# Reading a nanobody interface against YhbY, mutation by mutation

The target is YhbY from Peptoniphilaceae, an RNA-binding protein involved in ribosome assembly. The site covers two helices and nearby loops.

Target sequence: MITGKQRAQLKRLSHGMKPLMQIGKNGITPGVIEQIDKLLEDHELVKIALLQNTAVELNEAAQILTEALDAEFVQGIGSKLTLYRPAKEDPVIVLE

Starting nanobody (VHH): QLQLVESGGGLVQAGGSLRLSCTASGRVKFMGWFRQGPGKEREFVALIFWNSGKTYYADSVKGRFTISRDNAKNTLYLQMNSLKSEDTAVYYCAAIADRGSDDGSYGYWGKGTRVTVSS

Co-folded model of the target and the binder:
């Protein structure tokens, strides 16, 4: 679990990032989770957009994805969700 | 390699009920149900997190379908009540294994079980 100071650092790092992925009307499938898992390993910090027609609300998506992926919640604003997980191989982001 | 085996599909009259089952061969983080109706894309129905028991449902099935699990049997259930013709679909069990595989894949699908709701 990350601290509030670490979450604030990650929020600053995520500012201006474009979503790497979208969640649409089918919601959170095993394929979506698997794809986000790969994005987290590749980028460590990932922004995801929930499309207007999605089957899942932002808060639900945050709970489902953090639990499924062993990831940390960073920020949920509007239709955007930001997650963090250090890479298993060669992590880049150094937390305060 | 995680395997998922569904059962319980069949023909039922509108207003009736069915219970689907799905047995997993290994440990899972969550399991869920998806369905694909004739000429339609696969859509989310319900999911349950294995450890917490927390559940989520598509709006179209809330109040009619109940997802549950039996930890001892490693089995997922979907109780479907008040069935409608639009519930006609192949229902697929889906899971995320408790850990990822060496090939990076840990999302799994069953072969599906057919549900037909007649009017």
């Amino acid at each position: 679990m990350i601290t509030g100071k670490q979450r604030a650092q990650l929020k600053r790092l995520s500012h201006g990032m474009k979503p790497l992925m979208q969640i649409g009307k089918n919601g959170i499938t095993p394929g979506v989770i698997e794809q986000i898992d790969k994005l987290l390993e590749d980028h460590e910090l990932v922004k995801i957009a929930l499309l207007q027609n999605t089957a899942v609300e932002l808060n639900e998506a945050a709970q489902i994805l953090t639990e499924a992926l062993d990831a940390e919640f960073v920020q949920g604003i509007g239709s955007k969700l930001t997650l963090y997980r250090p890479a298993k191989e060669d992590p880049v982001i150094v937390l305060e | 390699q995680l395997q998922l085996v569904e059962s319980g599909g069949g023909l039922v009259q509108a207003g009736g009920s069915l219970r689907l089952s799905c047995t997993a061969s290994g440990r899972v983080k969550f399991m869920g149900w998806f369905r694909q109706g004739p000429g339609k894309e696969r859509e989310f129905v319900a999911l349950i997190f294995w450890n917490s028991g927390k559940t989520y449902y598509a709006d179209s099935v809330k109040g009619r379908f109940t997802i549950s699990r039996d930890n001892a049997k490693n089995t997922l259930y979907l109780q479907m009540n008040s069935l409608k013709s639009e519930d006609t679909a192949v229902y697929y069990c889906a899971a995320i294994a408790d850990r990822g595989s060496d090939d990076g894949s840990y999302g799994y699908w069953g072969k599906g079980t057919r549900v037909t709701v007649s009017s």

On the target, one helix contributes P30, I33, E34 and D37, and the other E60, Q63, I64, E67 and A68, with D70 just beyond. All structures and binding outcomes here come from computational prediction, and none from an assay. Numbering is sequential along each chain, with no antibody scheme, and mutations are always in the binder.

## Round 1: A94V

A94, at the base of CDR3, rests against target P30. With valine there, the design scores below the start, which stays the current lead. The variant has no reliable pose, but a branched side chain may be too bulky beside the proline ring.

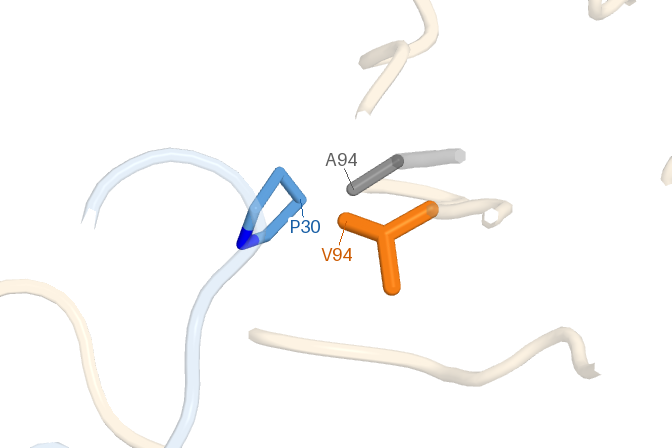
A94V beside target P30, with the old side chain in gray, the new one in orange and the target in blue. Only one of the repeated predictions is pictured each time, with dashes for its possible hydrogen bonds; the discussion ignores those that don't recur across predictions.

## Round 2: S105R/Y106L

In CDR3, S105 hydrogen-bonds to target E34, while Y106 lies against target D37 and hydrogen-bonds to it. The pair is predicted to stabilize the complex and becomes the current lead.

R105 only grazes target E34. L106 keeps the packing against D37, and its backbone hydrogen-bonds to E34. A smaller side chain may let the loop settle, and arginine may suit the acidic surroundings, but neither mutation can be credited alone.

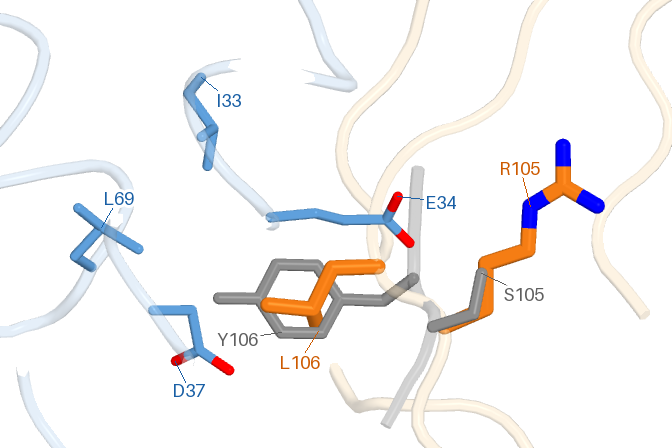
S105R/Y106L with target I33, E34, D37 and L69.

## Round 3: K29E/L106F

K29, in CDR1, touches target A68 and forms a salt bridge with target D70, while L106 contacts target E34 and D37. Predicted affinity is far lower with these mutations, and no dependable pose emerges. A glutamate facing D70 would plausibly be repelled, though the phenylalanine may also contribute.

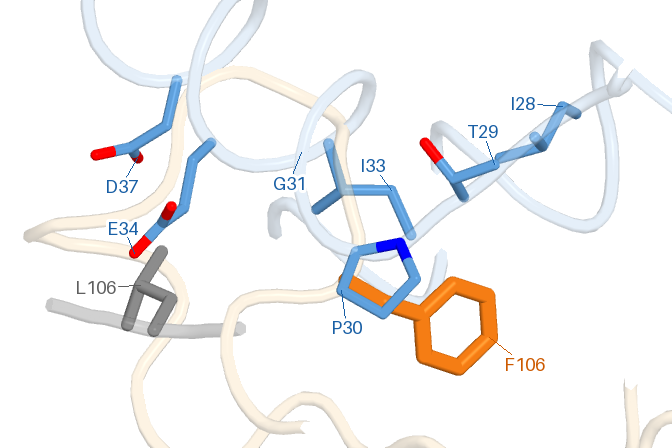
L106F laid onto the earlier design's pose, near target P30, I33, E34 and D37.

## Round 4: K29H

This time only the lysine that meets target A68 and D70 changes. The calculation disfavors the variant and leaves its placement uncertain. Histidine is shorter and mostly neutral, so it probably cannot maintain the salt bridge.

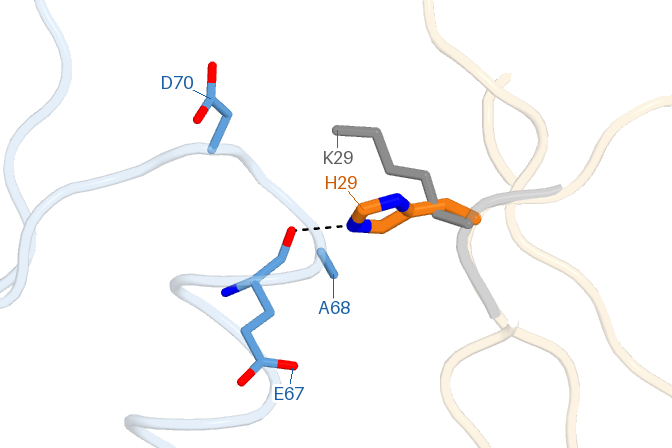
K29H with target E67, A68 and D70.

## Round 5: F30R/I96V

F30 in CDR1 contacts target I33 and A68, and I96 in CDR3 contacts target P30 and I33. The modelled interaction gets much weaker, with no trustworthy geometry to inspect. Putting a charge on this nonpolar patch could be costly, as could trimming its isoleucine partner.

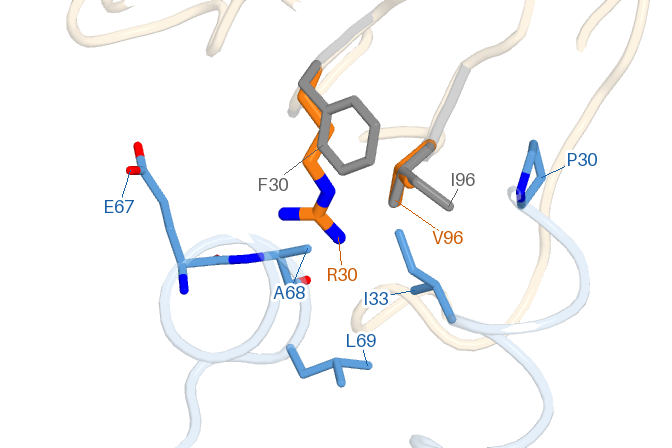
F30R/I96V laid onto the earlier design's pose, near target P30, I33 and A68.

## Round 6: L106W

L106 sits against target D37, with its backbone bonded to target E34. Tryptophan scores far below the current lead, and the binder cannot be placed with confidence. Since the starting tyrosine fits here, the likely trouble is the size and shape of the fused rings.

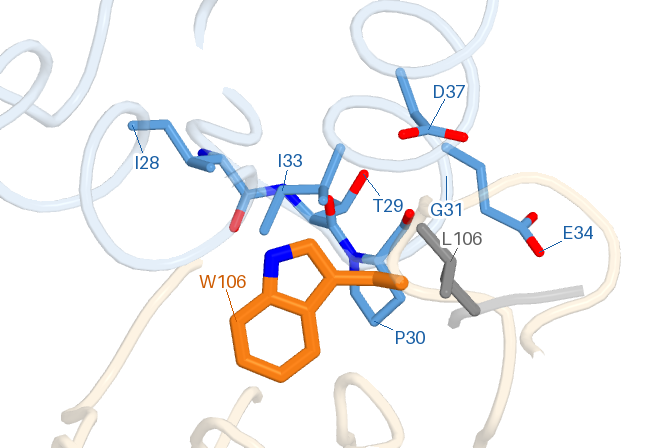
L106W laid onto the earlier design's pose, near target P30, I33, E34 and D37.

## Round 7: I96G/L106F

Both positions face the same target helix, I96 at P30 and I33, and L106 at E34 and D37. The combination is predicted to destabilize the complex greatly, and its contacts are unresolved. Glycine removes a hydrophobic side chain and may loosen the loop, but its effect cannot be separated from that of L106F.

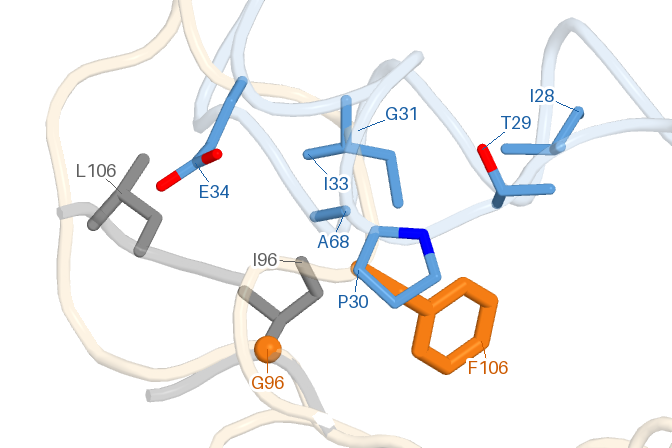
I96G/L106F laid onto the earlier design's pose, near target P30, I33, E34 and A68.

## Round 8: Y56K

Y56, just after CDR2, lies against target E60 and I64 and hydrogen-bonds to target Q63. Predicted affinity is essentially unchanged, so the current lead keeps tyrosine.

K56 forms a salt bridge with target E60. Other contacts shift too: binder F30 moves from target I33 to I64, and binder L47 loses I64. The new charge pair may roughly repay the lost tyrosine contacts.

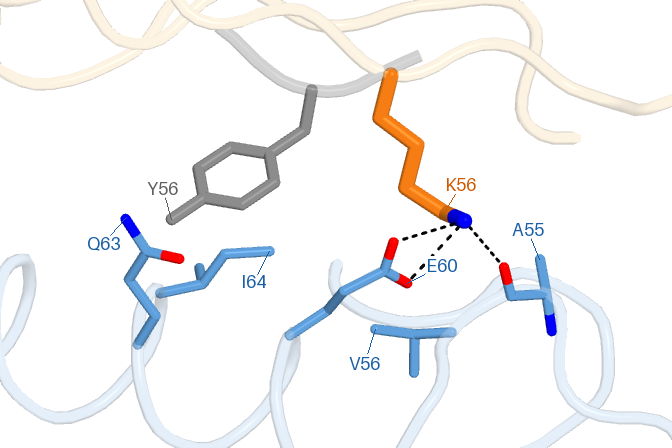
Y56K with target E60, Q63 and I64.

## Round 9: L106G/G107P

Both CDR3 residues hydrogen-bond to target E34 through their backbones, and L106 also touches target D37. The calculation strongly disfavors this pair and gives no reliable pose. Proline has no backbone NH to donate and glycine has no side chain to pack, so either could be responsible.

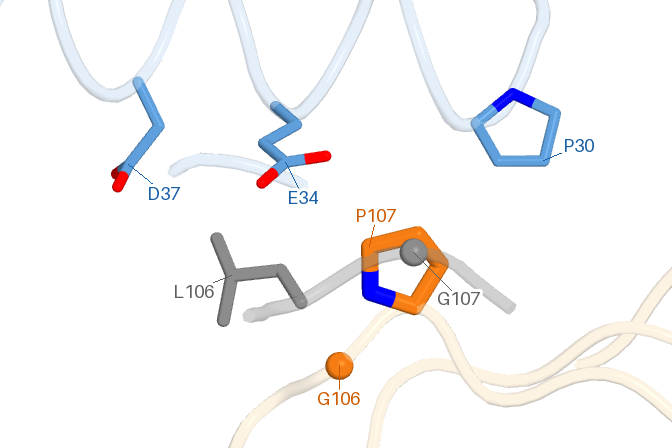
L106G/G107P with target P30, E34 and D37.

## Round 10: V28I

V28, in CDR1, makes no consistent contact with the target. The variant scores about level with the current lead and is not carried forward. Isoleucine makes no lasting contact either, which probably explains why the extra carbon matters so little.

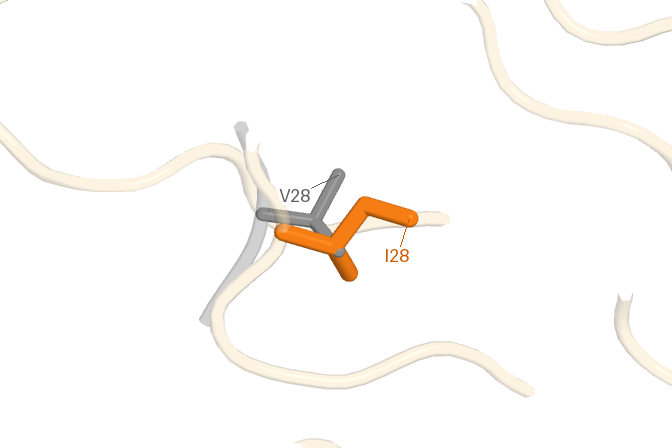
V28I, with no target residue close enough to draw.

## Round 11: K29N/L106M

K29 pairs with target D70 and touches target A68, while L106 meets target E34 and D37. The modelled interaction becomes far weaker, and the pose is uncertain. Losing the positive charge is a plausible cause, in line with K29H, although methionine's share is unknown.

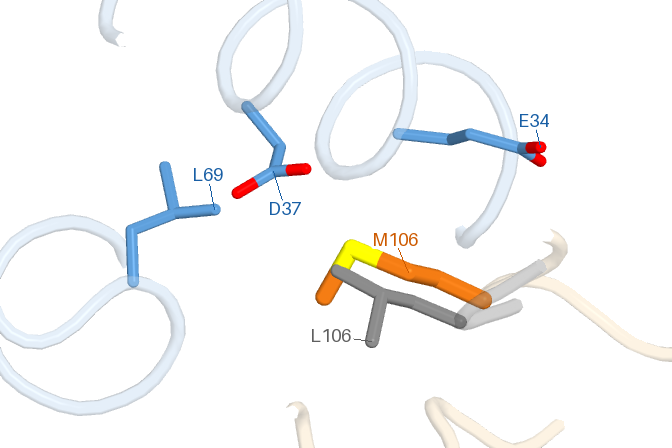
L106M with target E34, D37 and L69.

## Round 12: F49W/G107N

F49, in CDR2, lies across target I64 and E67, and the G107 backbone bonds to target E34. This variant scores far below the current lead, without a dependable pose. Both mutations add bulk at the interface, so crowding at either position is possible.

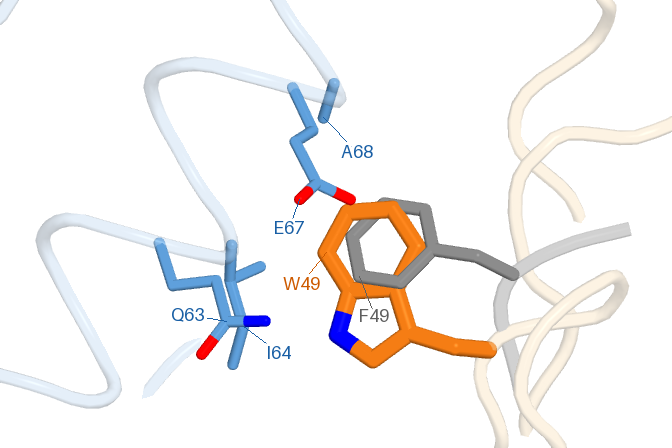
F49W with target Q63, I64, E67 and A68.

## Round 13: F30M

F30 spans the two target helices, touching I33 and A68. With methionine, predicted affinity is much higher, and this becomes the current lead.

M30 keeps only the I33 contact. Binder S52 gains a hydrogen bond to target E67, while the bonds from binder K54 to target Q63 and from the L106 backbone to target E34 disappear. A flexible hydrophobic chain may seat the binder better than a rigid ring, but the contacts alone do not explain so large a gain.

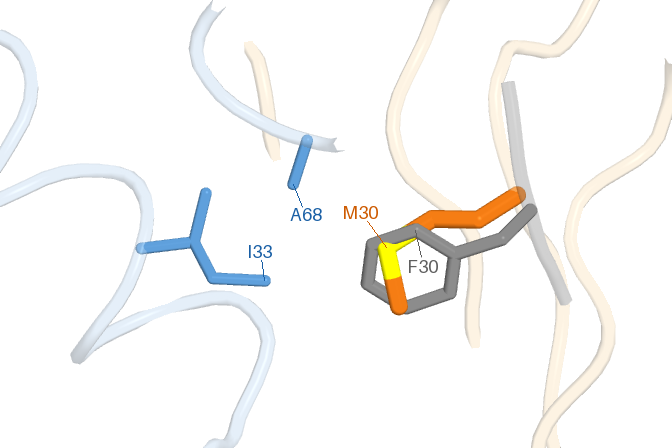
F30M with target I33 and A68.

## Round 14: F49Y/Y108Q

F49 now covers target I64, E67 and A68, while Y108 in CDR3 only brushes target P30. The pair is strongly disfavored by the calculation.

Y49 hydrogen-bonds to the target backbone at Q63 and I64 but leaves A68, and Q108 remains marginal. Binder M30 shifts from target I33 to I64, and binder S52 loses target E67. Accommodating the hydroxyl may pull the interface out of register, though Y108Q could also matter.

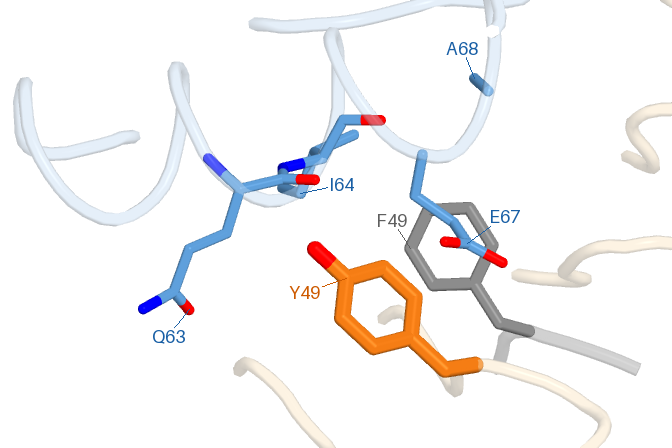
F49Y with target Q63, I64, E67 and A68.

## Round 15: K54N

K54, in CDR2, makes only glancing contact with target E67 at this stage. The modelled interaction gets stronger, and K54N joins the current lead.

N54 hydrogen-bonds to E67, binder Y56 adds packing against target Q63, and binder W109 adds target T29. A short amide seems better placed for this glutamate than a long, mobile lysine, despite the lysine's complementary charge.

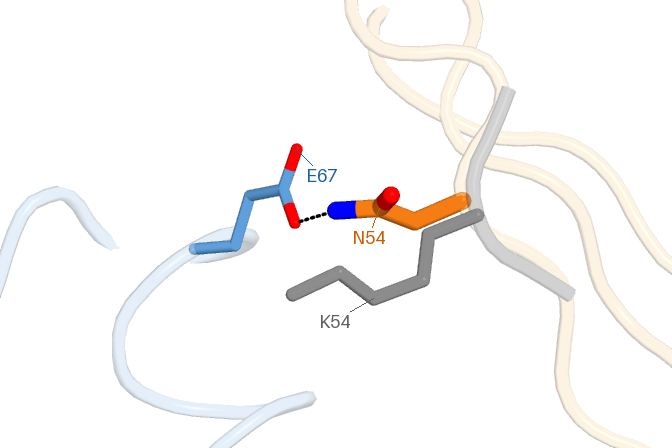
K54N with target E67.

## Round 16: Y56D

Y56 contacts target E60, Q63 and I64, with a hydrogen bond to Q63. Aspartate is predicted to destabilize the complex severely.

D56 puts a negative charge close to target E60, while binder M30 loses target I33 and binder S52 loses target E67. Because lysine is tolerated here in an earlier lead, repulsion is a likelier explanation than loss of the ring alone.

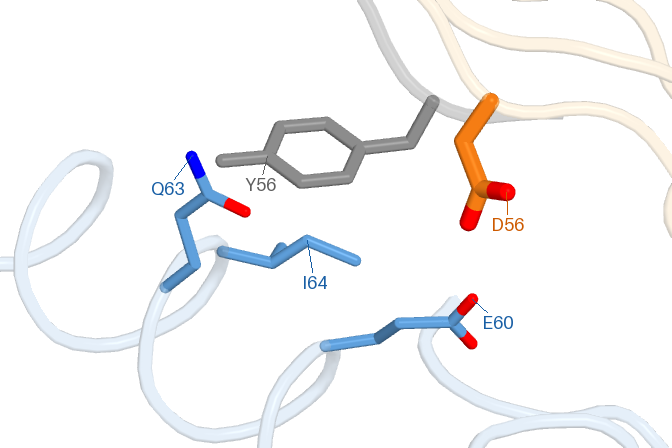
Y56D with target E60, Q63 and I64.

## Round 17: G107K

G107 contributes a backbone hydrogen bond to target E34. With lysine, predicted affinity is lower than for the current lead.

K107 forms a salt bridge with E34 and touches target P30 and G31, but the backbone bond is gone. Binder A94 also loses target P30, and binder W109 loses target T29. The added side chain probably wedges the base of CDR3 away, costing more than the salt bridge returns.

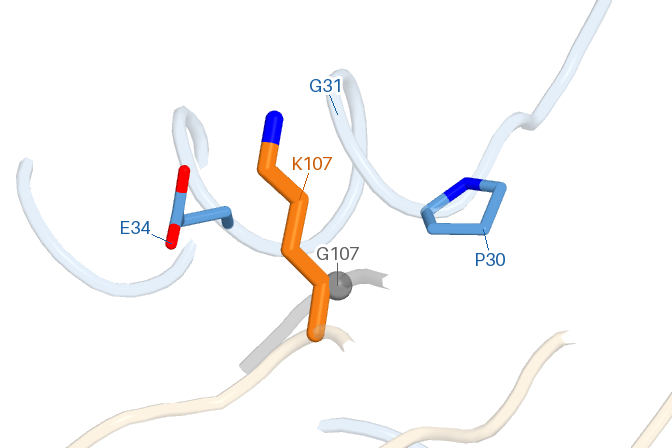
G107K with target P30, G31 and E34.

## Round 18: K29A

K29 hydrogen-bonds to the backbone of target E67, touches A68 and pairs with D70. Alanine scores far below the current lead.

A29 has no persistent target contact, and a new hydrogen bond from binder R99 to the backbone of target L69 does not compensate. Together with K29H, this suggests that the position needs lysine's reach and charge.

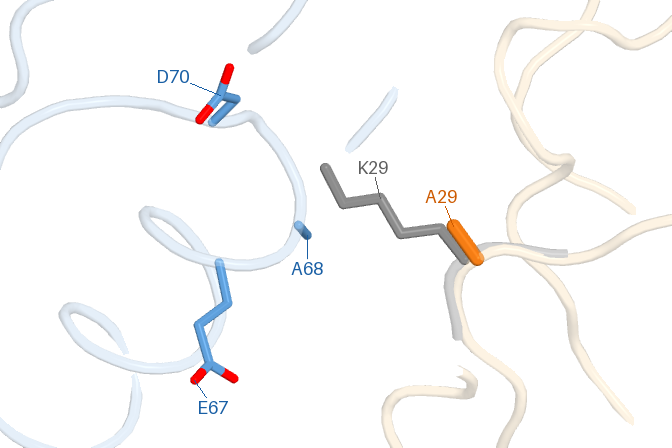
K29A with target E67, A68 and D70.

## The best design and what the target wants

The best design carries F30M/K54N/S105R/Y106L. Its predicted affinity is far higher than the start's, and its interface is modelled with confidence.

Final sequence: QLQLVESGGGLVQAGGSLRLSCTASGRVKMMGWFRQGPGKEREFVALIFWNSGNTYYADSVKGRFTISRDNAKNTLYLQMNSLKSEDTAVYYCAAIADRGSDDGRLGYWGKGTRVTVSS

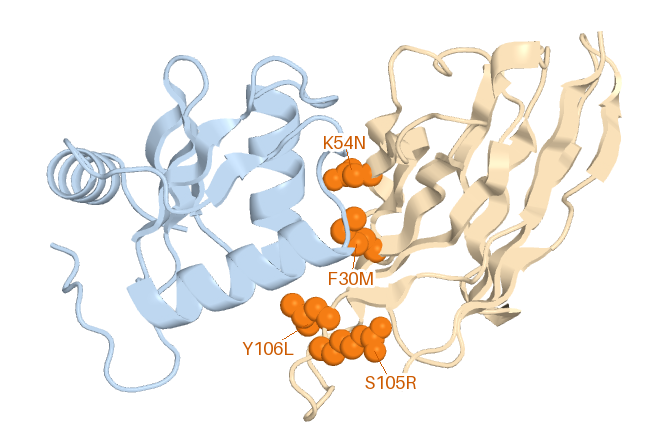
The final complex, with the target in pale blue, the binder in pale orange and side chains that differ from the start as orange spheres.

The predictions favor a closely fitted hydrophobic center. Binder M30 and I96 cover target I33, binder F34, A94, I96 and W109 surround target P30, and binder L47 and F49 meet target I64. Single mutations support methionine over phenylalanine at binder position 30 and alanine over valine at 94. The case for keeping F49 and I96 rests on their contacts and on paired mutations.

Around that center, the predictions favor well-placed partners for the target's acids: binder K29 for D70, S52 and N54 for E67, R99 for D37, and the G107 backbone for E34. Leucine suits binder position 106, in combination with R105, and position 56 accepts tyrosine or lysine.

They disfavor an acid at binder position 56, a short or neutral residue at 29, tryptophan at 106 and a long side chain at 107. Here, a new salt bridge or hydrogen bond does not ensure stronger predicted binding, especially when the packing around target P30 or I33 is displaced along with it.